# Binding a helix surface and a strand edge on a PaaI family thioesterase

A binder at this site on a Betaproteobacteria PaaI family thioesterase faces two chemical tasks: covering a nonpolar helix surface and satisfying the backbone of an adjacent strand, with arginines flanking both. Every structure and binding outcome here is computed rather than measured.

Target: MARALGVRLTSLGRRRVRAELRVKPMHMNRTGRVNGGALMAFADVLGAAGTVANLPPGYRTATLESKTNFFAAGTGPVLKAVSVPLHIGRTTMVWQTTIRNQDGRAVAIVTQTQIVIPGEAAGKNKPEGERRKAEGERAGIGAKRR

Starting binder, 73 residues: NPEVARIARGLLEWAASQALGIDGEVRLPGPVLIEVDGRRYHVDAEAIAYRDADGRERLHVRRLGDEYIAPLN

Predicted starting complex, target first:
């Protein structure tokens, strides 16, 4: 997941996501520049996280489409990204993520569509009994798992 | 705060789905600053993802803590 890539979500709000990628050798091409696929995977984390912050309870998300334009070489030690929503709807959300080098130069921009998917419990025919095991009270979290 | 907890769980669920669907520990890397209704919370959470006997994906939250922080401005 994001941790394996070296991504940290530094801030998550409904209308803005900030994250950093700590650049590692696994991210780099032989030319010493950050691989485009690593940049795309980095941006995917932000769009997914922003969508999670806006999901109804019991819903999940997946990436439907993502488009990246690369402007400059990504360089370490840290890449920074900010994502903002272009659209937050019932069935889709669109995020635009800008990735910058530490000095502020834009590396890439990603526009990505997340689909909004009912969770496993969305089926009306699901047996009700499983749901009643709202375990230990809400312990400060949503009891709906999956 | 229940909304912060819901978002944190959603992040853990998403992270678990990205771990190729295999059982294992899932946690947010370090505290995440989550903003809800203009309030900021440092949130730290971890869970175990697994499949039950029916093949359903489950997430057992082992720890979820949040701490309110002064407003951004």
């Amino acid at each position: 997941m994001a941790r394996a890539l070296g991504v940290r979500l530094t801030s998550l709000g409904r209308r803005r996501v900030r994250a950093e990628l700590r650049v590692k050798p696994m991210h780099m091409n032989r030319t010493g520049r950050v691989n485009g696929g690593a940049l795309m995977a980095f941006a995917d984390v932000l769009g997914a996280a922003g969508t999670v912050a806006n999901l109804p309870p019991g819903y999940r998300t997946a990436t439907l489409e993502s488009k990246t334009n690369f402007f400059a070489a990504g360089t370490g030690p840290v890449l920074k990204a900010v994502s903002v929503p272009l659209h937050i709807g019932r069935t889709t959300m669109v995020w635009q993520t800008t990735i910058r080098n530490q000095d502020g130069r834009a590396v890439a921009i990603v526009t990505q569509t997340q689909i909004v998917i009912p969770g496993e419990a969305a089926g009306k025919n699901k047996p009700e009994g499983e749901r009643r095991k709202a375990e230990g009270e809400r312990a400060g979290i949503g009891a709906k798992r999956r | 705060n229940p909304e912060v907890a819901r978002i944190a769980r959603g992040l853990l669920e998403w992270a678990a789905s990205q771990a190729l669907g295999i059982d294992g520990e899932v946690r947010l890397p370090g505290p995440v600053l989550i903003e809800v209704d203009g309030r900021r919370y440092h949130v730290d959470a971890e869970a175990i993802a697994y499949r039950d006997a029916d093949g359903r994906e489950r997430l057992h939250v082992r720890r979820l803590g949040d701490e309110y922080i002064a407003p951004l401005n």

The binder's first helix lays Ile7, Leu11 and Trp14 across target Val45, Ala48, Ala49, Val52 and Ala53. Its first strand pairs with target Leu12, and its Glu3 forms a salt bridge with target Arg14. All changes are to the binder, and each variant is compared with the baseline, the best design so far.

## The strand edge

Problem 1. Is predicted binding preserved on changing leucine 28 to isoleucine and valine 36 to leucine?

Solution. Yes, essentially preserved, and the baseline stays. Binder Leu36 reaches target Arg14, while position 28 makes no lasting contact. The pose shifts, costing binder Leu11 and Val32 some packing, which may offset the gain.

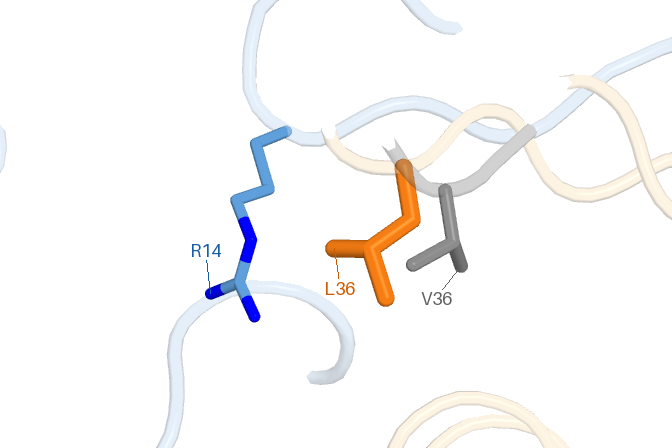
Valine 36 to leucine near target Arg14, with the old side chain gray, the new orange and the target blue. Throughout, dashed lines are the polar contacts of just the one model drawn; the text goes by what most predictions agree on, which may be fewer bonds.

Problem 2. Does changing alanine 5 to glutamate, valine 32 to aspartate, glutamate 35 to valine and leucine 64 to isoleucine tighten predicted binding?

Solution. No, it is far weaker, with no reliable pose. In the baseline, binder Val32 rests against target Leu9, and Glu35 pairs with the target's backbone. Putting a charge against that leucine is a plausible cause.

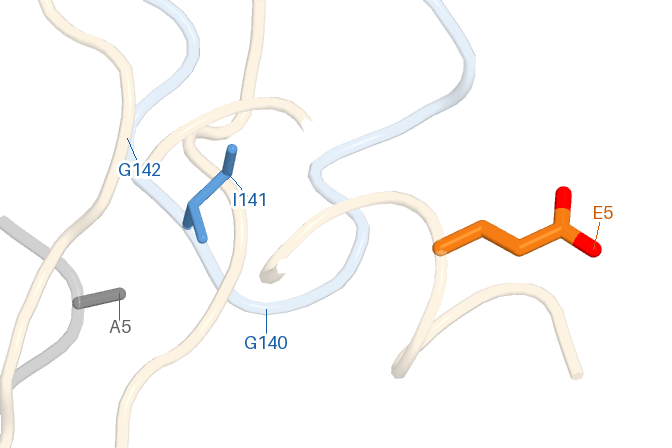
Alanine 5 to glutamate, overlaid on the baseline pose, with target Gly140, Ile141 and Gly142.

Problem 3. Would you expect alanine 5 to glycine, alanine 15 to proline and leucine 33 to lysine to destabilise the complex?

Solution. Yes, it is likely severely destabilised, and no dependable pose emerges. Binder Leu33 lies against target Ser11 in the baseline. Neither alanine contacts the target steadily, but glycine and proline could disrupt the binding helix.

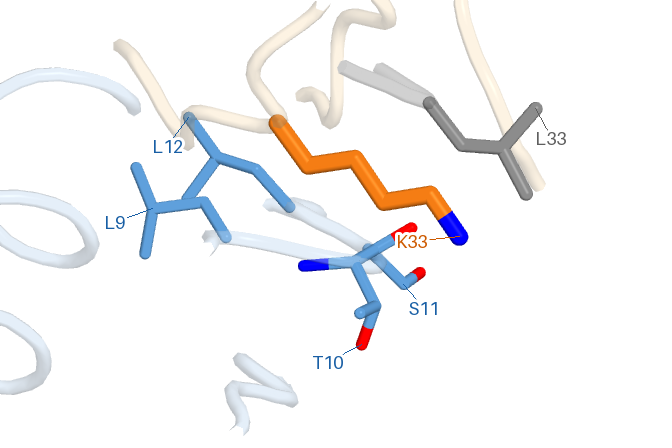
Leucine 33 to lysine, overlaid on the baseline pose, with target Leu9 through Leu12.

Problem 4. Identify the predicted impact of arginine 9 to tyrosine, leucine 33 to aspartate, isoleucine 34 to leucine and valine 36 to leucine.

Solution. Predicted binding strength increases, making this the baseline. Binder Asp33 keeps its backbone hydrogen bond to target Leu12 and adds one to Thr10. Binder Leu34 settles against target Leu12, previously only grazed, and Leu36 meets target Arg14. Binder Tyr9 has no steady partner, but Pro29 gains a backbone bond to target Leu9. Closer strand pairing may explain the improvement.

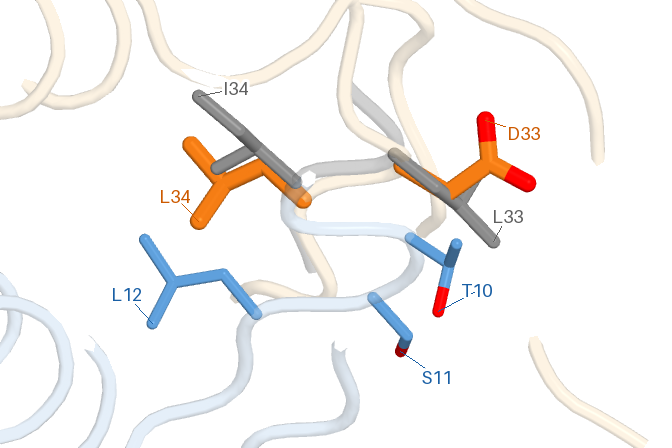
Leucine 33 to aspartate and isoleucine 34 to leucine, with target Thr10, Ser11 and Leu12.

## The helix face and the strand beside it

Problem 5. Keep, cut or indifferent: isoleucine 7 to methionine, tryptophan 14 to lysine, arginine 27 to serine and glutamate 35 to leucine?

Solution. Cut; predicted binding worsens sharply and the pose becomes uncertain. Lysine replaces a broad ring covering target Val45 and Ala48, probably a poor exchange. The packing of binder Ile7 on target Ala53 and the hydrogen bond from Glu35 to target Ser11 are also at stake. Removing Arg27's repulsion with target Arg3 does not rescue it.

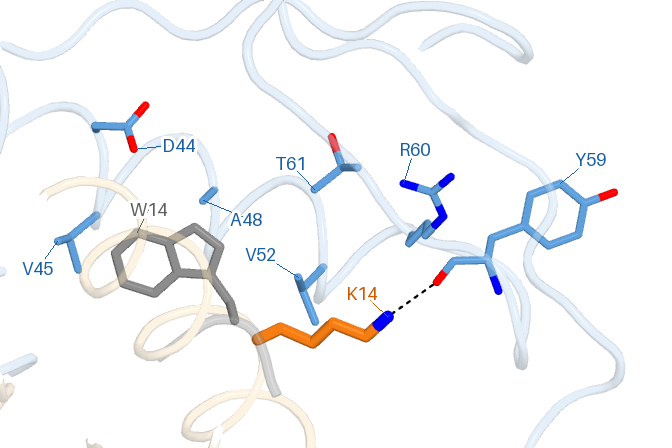
Tryptophan 14 to lysine, with target Asp44, Val45, Ala48 and Val52.

Problem 6. Does predicted binding survive leucine 11 to tryptophan, glutamate 25 to lysine and valine 32 to tryptophan?

Solution. No, it is greatly reduced, with no trustworthy placement. Binder Leu11 normally fits against target Leu12, Ala49 and Val52, and Val32 against target Leu9, Ser11 and Leu12. Large rings may overfill these spaces.

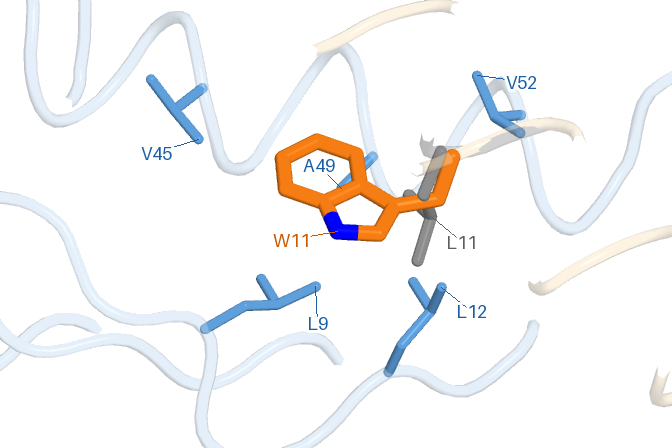
Leucine 11 to tryptophan, with target Leu9, Leu12, Ala49 and Val52.

Problem 7. With alanine 15 to proline and valine 32 to glutamate, is the binder predicted to hold more tightly?

Solution. No, much less tightly, and its position is unresolved. Proline could break the helix beside binder Trp14, and glutamate brings charge toward target Leu9 and Leu12. Either might suffice.

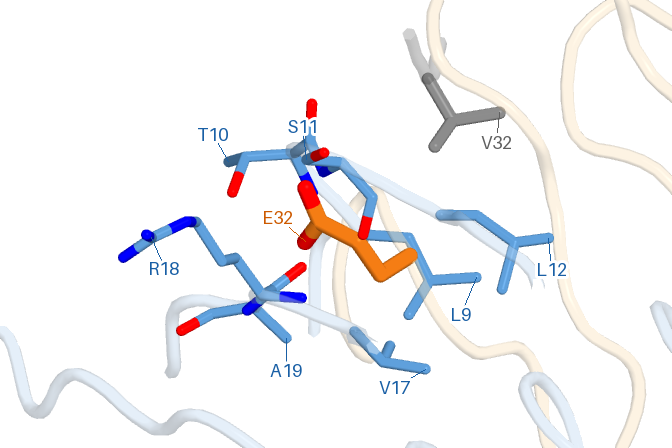
Valine 32 to glutamate, overlaid on the baseline pose, with target Leu9, Ser11 and Leu12.

Problem 8. Should glycine 30 to methionine and leucine 34 to isoleucine destabilise the complex?

Solution. No, it is likely stabilised, and this becomes the baseline. Binder Ile34 still leans on target Leu12, and Met30 only brushes target Leu9. The shifted pose separates binder Arg27 from target Arg3 but loses Pro29's hold on target Leu9. These contacts offer no clear explanation.

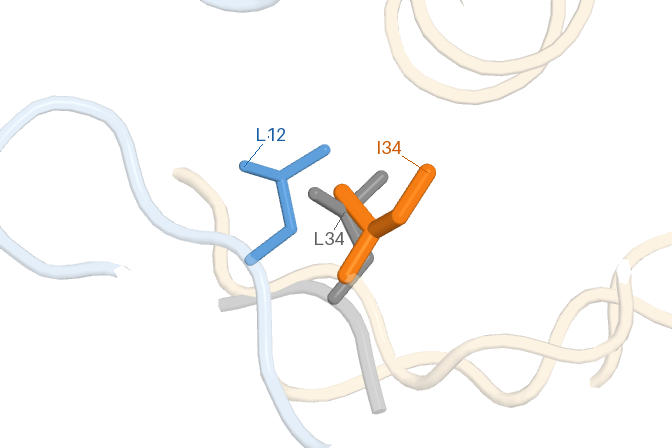
Leucine 34 to isoleucine beside target Leu12, with the old binder overlaid on the new pose.

Problem 9. How do glutamate 3 to alanine, glutamate 13 to leucine, tryptophan 14 to phenylalanine and arginine 62 to isoleucine affect predicted binding strength?

Solution. It decreases. Binder Ala3 cannot form the salt bridge with target Arg14, a possible cause, although binder Glu35 gains one with target Arg16. Binder Phe14 still covers target Val45 and Ala48 and also touches Met1. The other new residues find no steady partner.

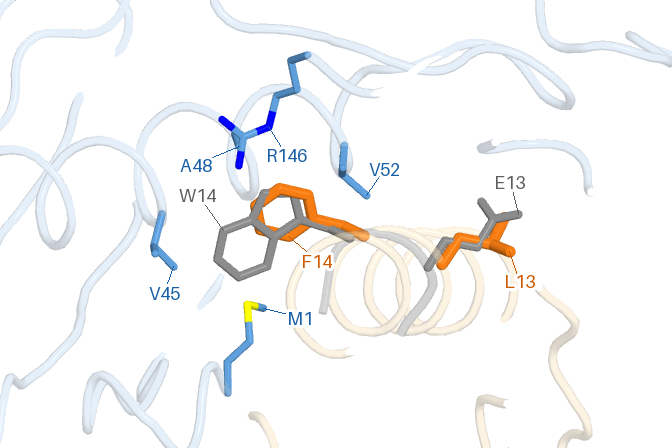
Tryptophan 14 to phenylalanine and glutamate 13 to leucine near target Met1, Val45 and Ala48, with the old binder overlaid on the new pose.

## The main contacts and the target's tail

Problem 10. What is your call on valine 32 to isoleucine, arginine 58 to lysine, leucine 64 to serine and glycine 65 to aspartate?

Solution. Cut; predicted binding is far worse, in a different pose. Binder Ile32 touches target Leu12 as well as Leu9, but Arg58's salt bridge to target Glu128 disappears. Binder positions 64 and 65 make no steady contact, so any effect there may act through the fold.

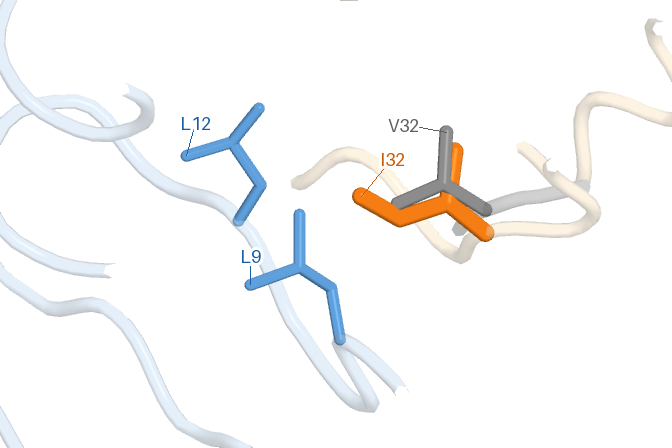
Valine 32 to isoleucine, with target Leu9 and Leu12.

Problem 11. Is predicted binding maintained with asparagine 1 to aspartate, proline 2 to glutamate and tyrosine 9 to arginine?

Solution. No, it is reduced. In this baseline, binder Tyr9 lies against Asn125, Lys126 and Pro127 in the target's tail. Arg9 loses those contacts, which may explain the decline, since the first two positions stay clear of the target.

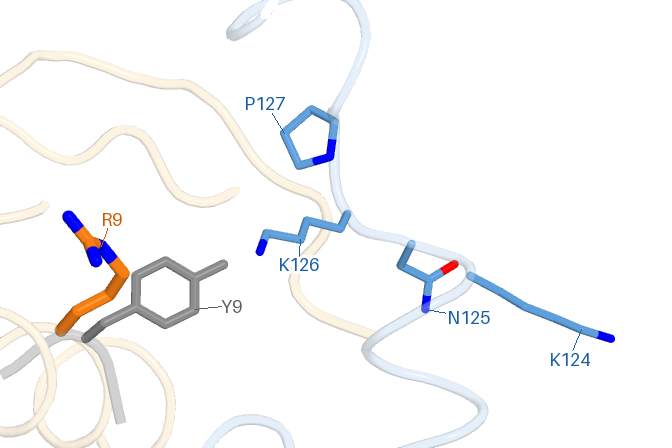
Tyrosine 9 to arginine, with target Lys124 through Pro127.

Problem 12. Do glutamate 3 to serine, glutamine 18 to lysine, valine 32 to isoleucine and isoleucine 34 to threonine give tighter predicted binding?

Solution. No, far looser, without a credible pose. The variant removes the acid facing target Arg14, enlarges the residue against target Leu9 and puts a polar group against target Leu12. Any could contribute. Binder Gln18 had only skimmed target Met1.

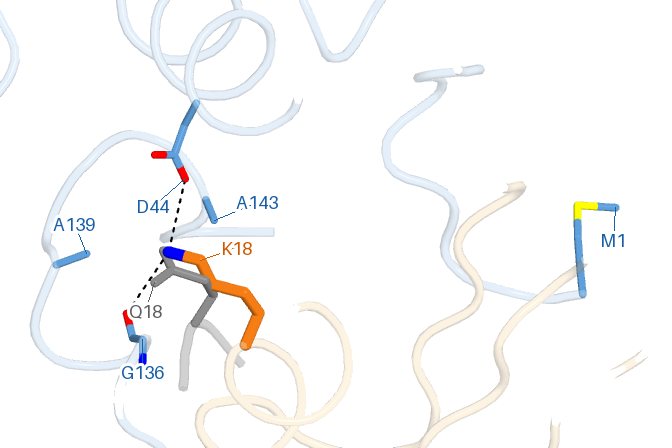
Glutamine 18 to lysine, with target Met1 and Asp44.

Problem 13. Would you expect tryptophan 14 to phenylalanine and valine 61 to glutamate to destabilise the complex?

Solution. Yes, probably severely; the pose is indeterminate. Binder Phe14 retained its packing in variant 9, so suspicion also falls on replacing Val61, which touches target Pro127 and may support the binder's fold.

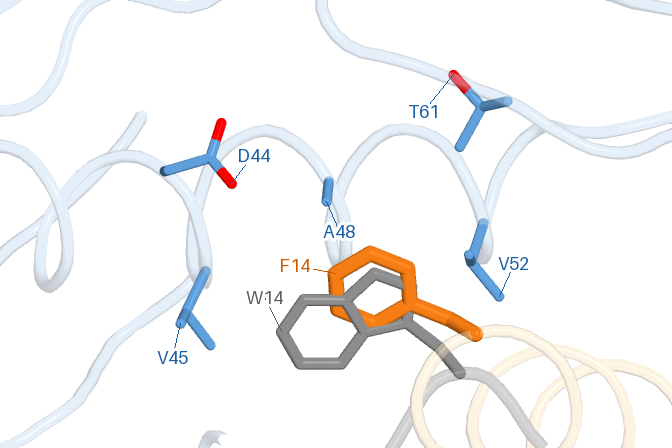
Tryptophan 14 to phenylalanine, with target Val45, Ala48 and Val52.

## Around the rim

Problem 14. Identify the predicted effect of glycine 21 to aspartate and leucine 28 to isoleucine.

Solution. Predicted binding strengthens, and both changes enter the baseline. The pose shifts, yet neither position contacts the target steadily before or after, so the contacts leave the gain unexplained.

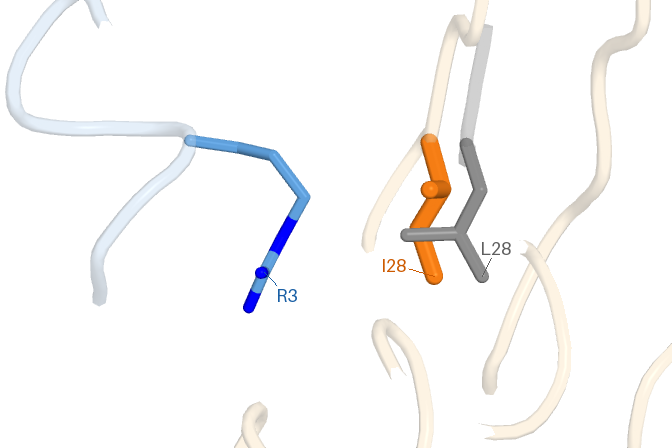
Leucine 28 to isoleucine, with target Arg3.

Problem 15. Keep, cut or indifferent: alanine 15 to lysine, isoleucine 28 to glutamate, valine 32 to methionine and glutamate 35 to arginine?

Solution. Cut; predicted binding collapses, leaving no settled pose. Binder Glu35 had hydrogen-bonded to target Ser11 and the Leu12 backbone, and arginine brings positive charge to an arginine-rich edge. Methionine may also fit poorly against target Leu9.

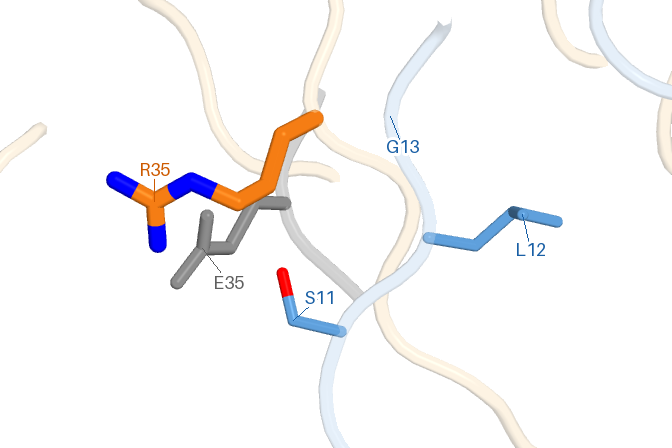
Glutamate 35 to arginine, with target Ser11, Leu12 and Gly13.

Problem 16. Is predicted binding preserved with isoleucine 22 to arginine, arginine 62 to leucine and glycine 65 to glutamate?

Solution. Preserved and improved, so the baseline takes all three. None had a steady contact before, and only binder Glu65 now grazes the target, at Arg132. The charges are complementary, but so faint a contact explains little.

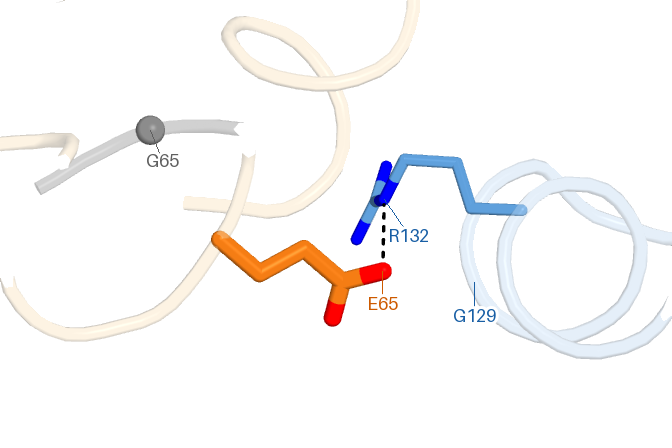
Glycine 65 to glutamate near target Gly129 and Arg132, with the old binder overlaid on the new pose.

Problem 17. Do proline 2 to glutamate, aspartate 54 to arginine, glutamate 57 to glutamine and proline 71 to arginine tighten predicted binding?

Solution. Yes, and all four join the baseline. None touches the target consistently, before or after, so the benefit is presumably indirect. Binder Glu2 also appeared in the weaker variant 11, a caution against judging one change by its group.

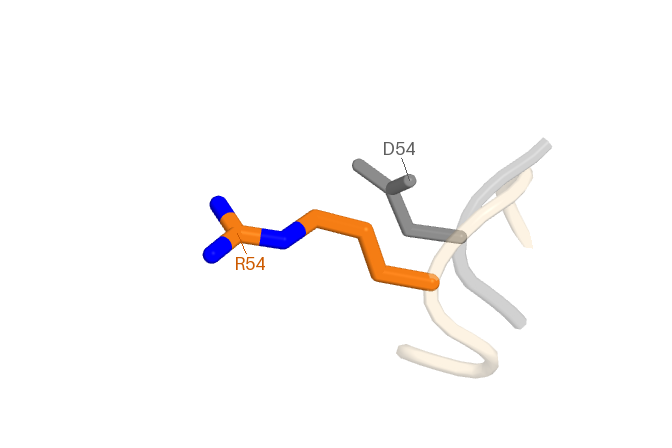
Aspartate 54 to arginine, with no target residue close enough to draw.

## The nonpolar patch

Problem 18. Should leucine 11 to methionine, tryptophan 14 to serine, glutamate 35 to aspartate and leucine 36 to valine destabilise the complex?

Solution. Yes, likely greatly, and no pose is convincing. Serine is probably too small to cover target Val45 and Ala48. The variant also alters the side chain facing target Ala49 and Val52 and shortens two along the strand, including the one reaching target Arg14.

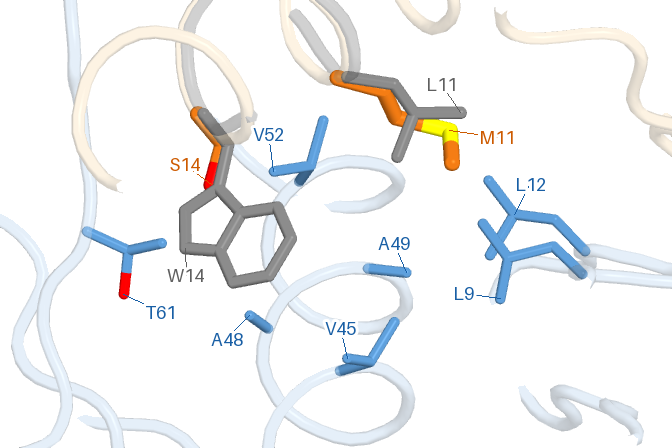
Leucine 11 to methionine and tryptophan 14 to serine, overlaid on the baseline pose, with target Val45, Ala48, Ala49 and Val52.

Problem 19. What is the predicted impact of leucine 11 to isoleucine and isoleucine 28 to alanine?

Solution. Predicted binding strength decreases sharply, despite a new salt bridge from binder Glu35 to target Arg16. Binder Ile11 keeps target Leu12, Ala49 and Val52 but loses Leu9, suggesting that shape matters as well as hydrophobicity. Ala28, without steady target contact, could instead weaken the binder's own packing.

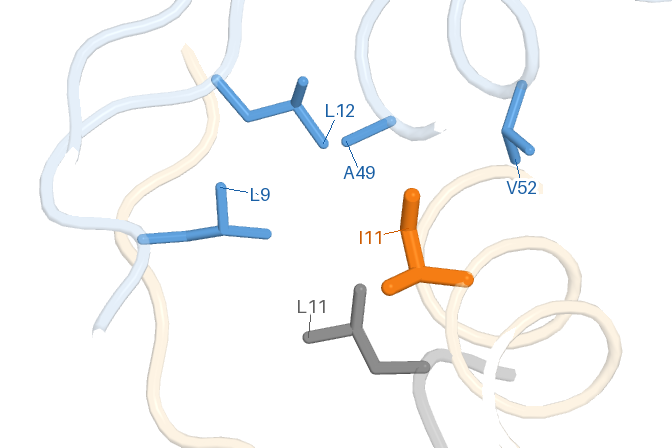
Leucine 11 to isoleucine, with target Leu9, Leu12, Ala49 and Val52.

## What this target wants

The best design is variant 17, which accumulates the changes of variants 4, 8, 14 and 16. It is predicted to bind far better than the start, with a confidently modelled interface.

Final binder: NEEVARIAYGLLEWAASQALDRDGEVRIPMPVDIELDGRRYHVDAEAIAYRDARGRQRLHVLRLEDEYIARLN

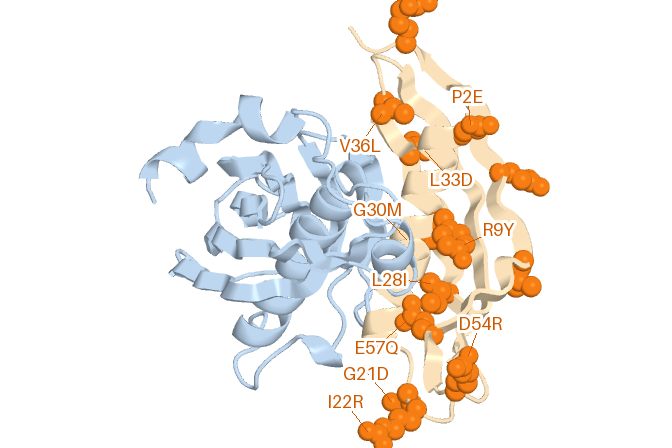
The final complex, with the target pale blue, the binder pale orange and side chains differing from the start as orange spheres.

The predictions favor a helix presenting Leu11 to target Leu9, Leu12, Ala49 and Val52, Trp14 to target Val45 and Ala48, and Ile7 to target Ala53. Alongside, they favor a strand whose Asp33 and Glu35 pair with the backbone of target Leu12. That strand carries compact Val32 against target Leu9, isoleucine or leucine at 34 against target Leu12, and Leu36 against target Arg14. At the margins, binder Glu3 and Arg56 complement target Arg14 and Glu120.

The predictions disfavor proline within the helix, charged or small polar residues on the nonpolar patch, and removal of the acid at binder position 3. Every variant replacing binder Leu11, Trp14, Val32 or Glu35 fares worse, even with conservative substitutes. Because changes always come in groups, these preferences remain inferences.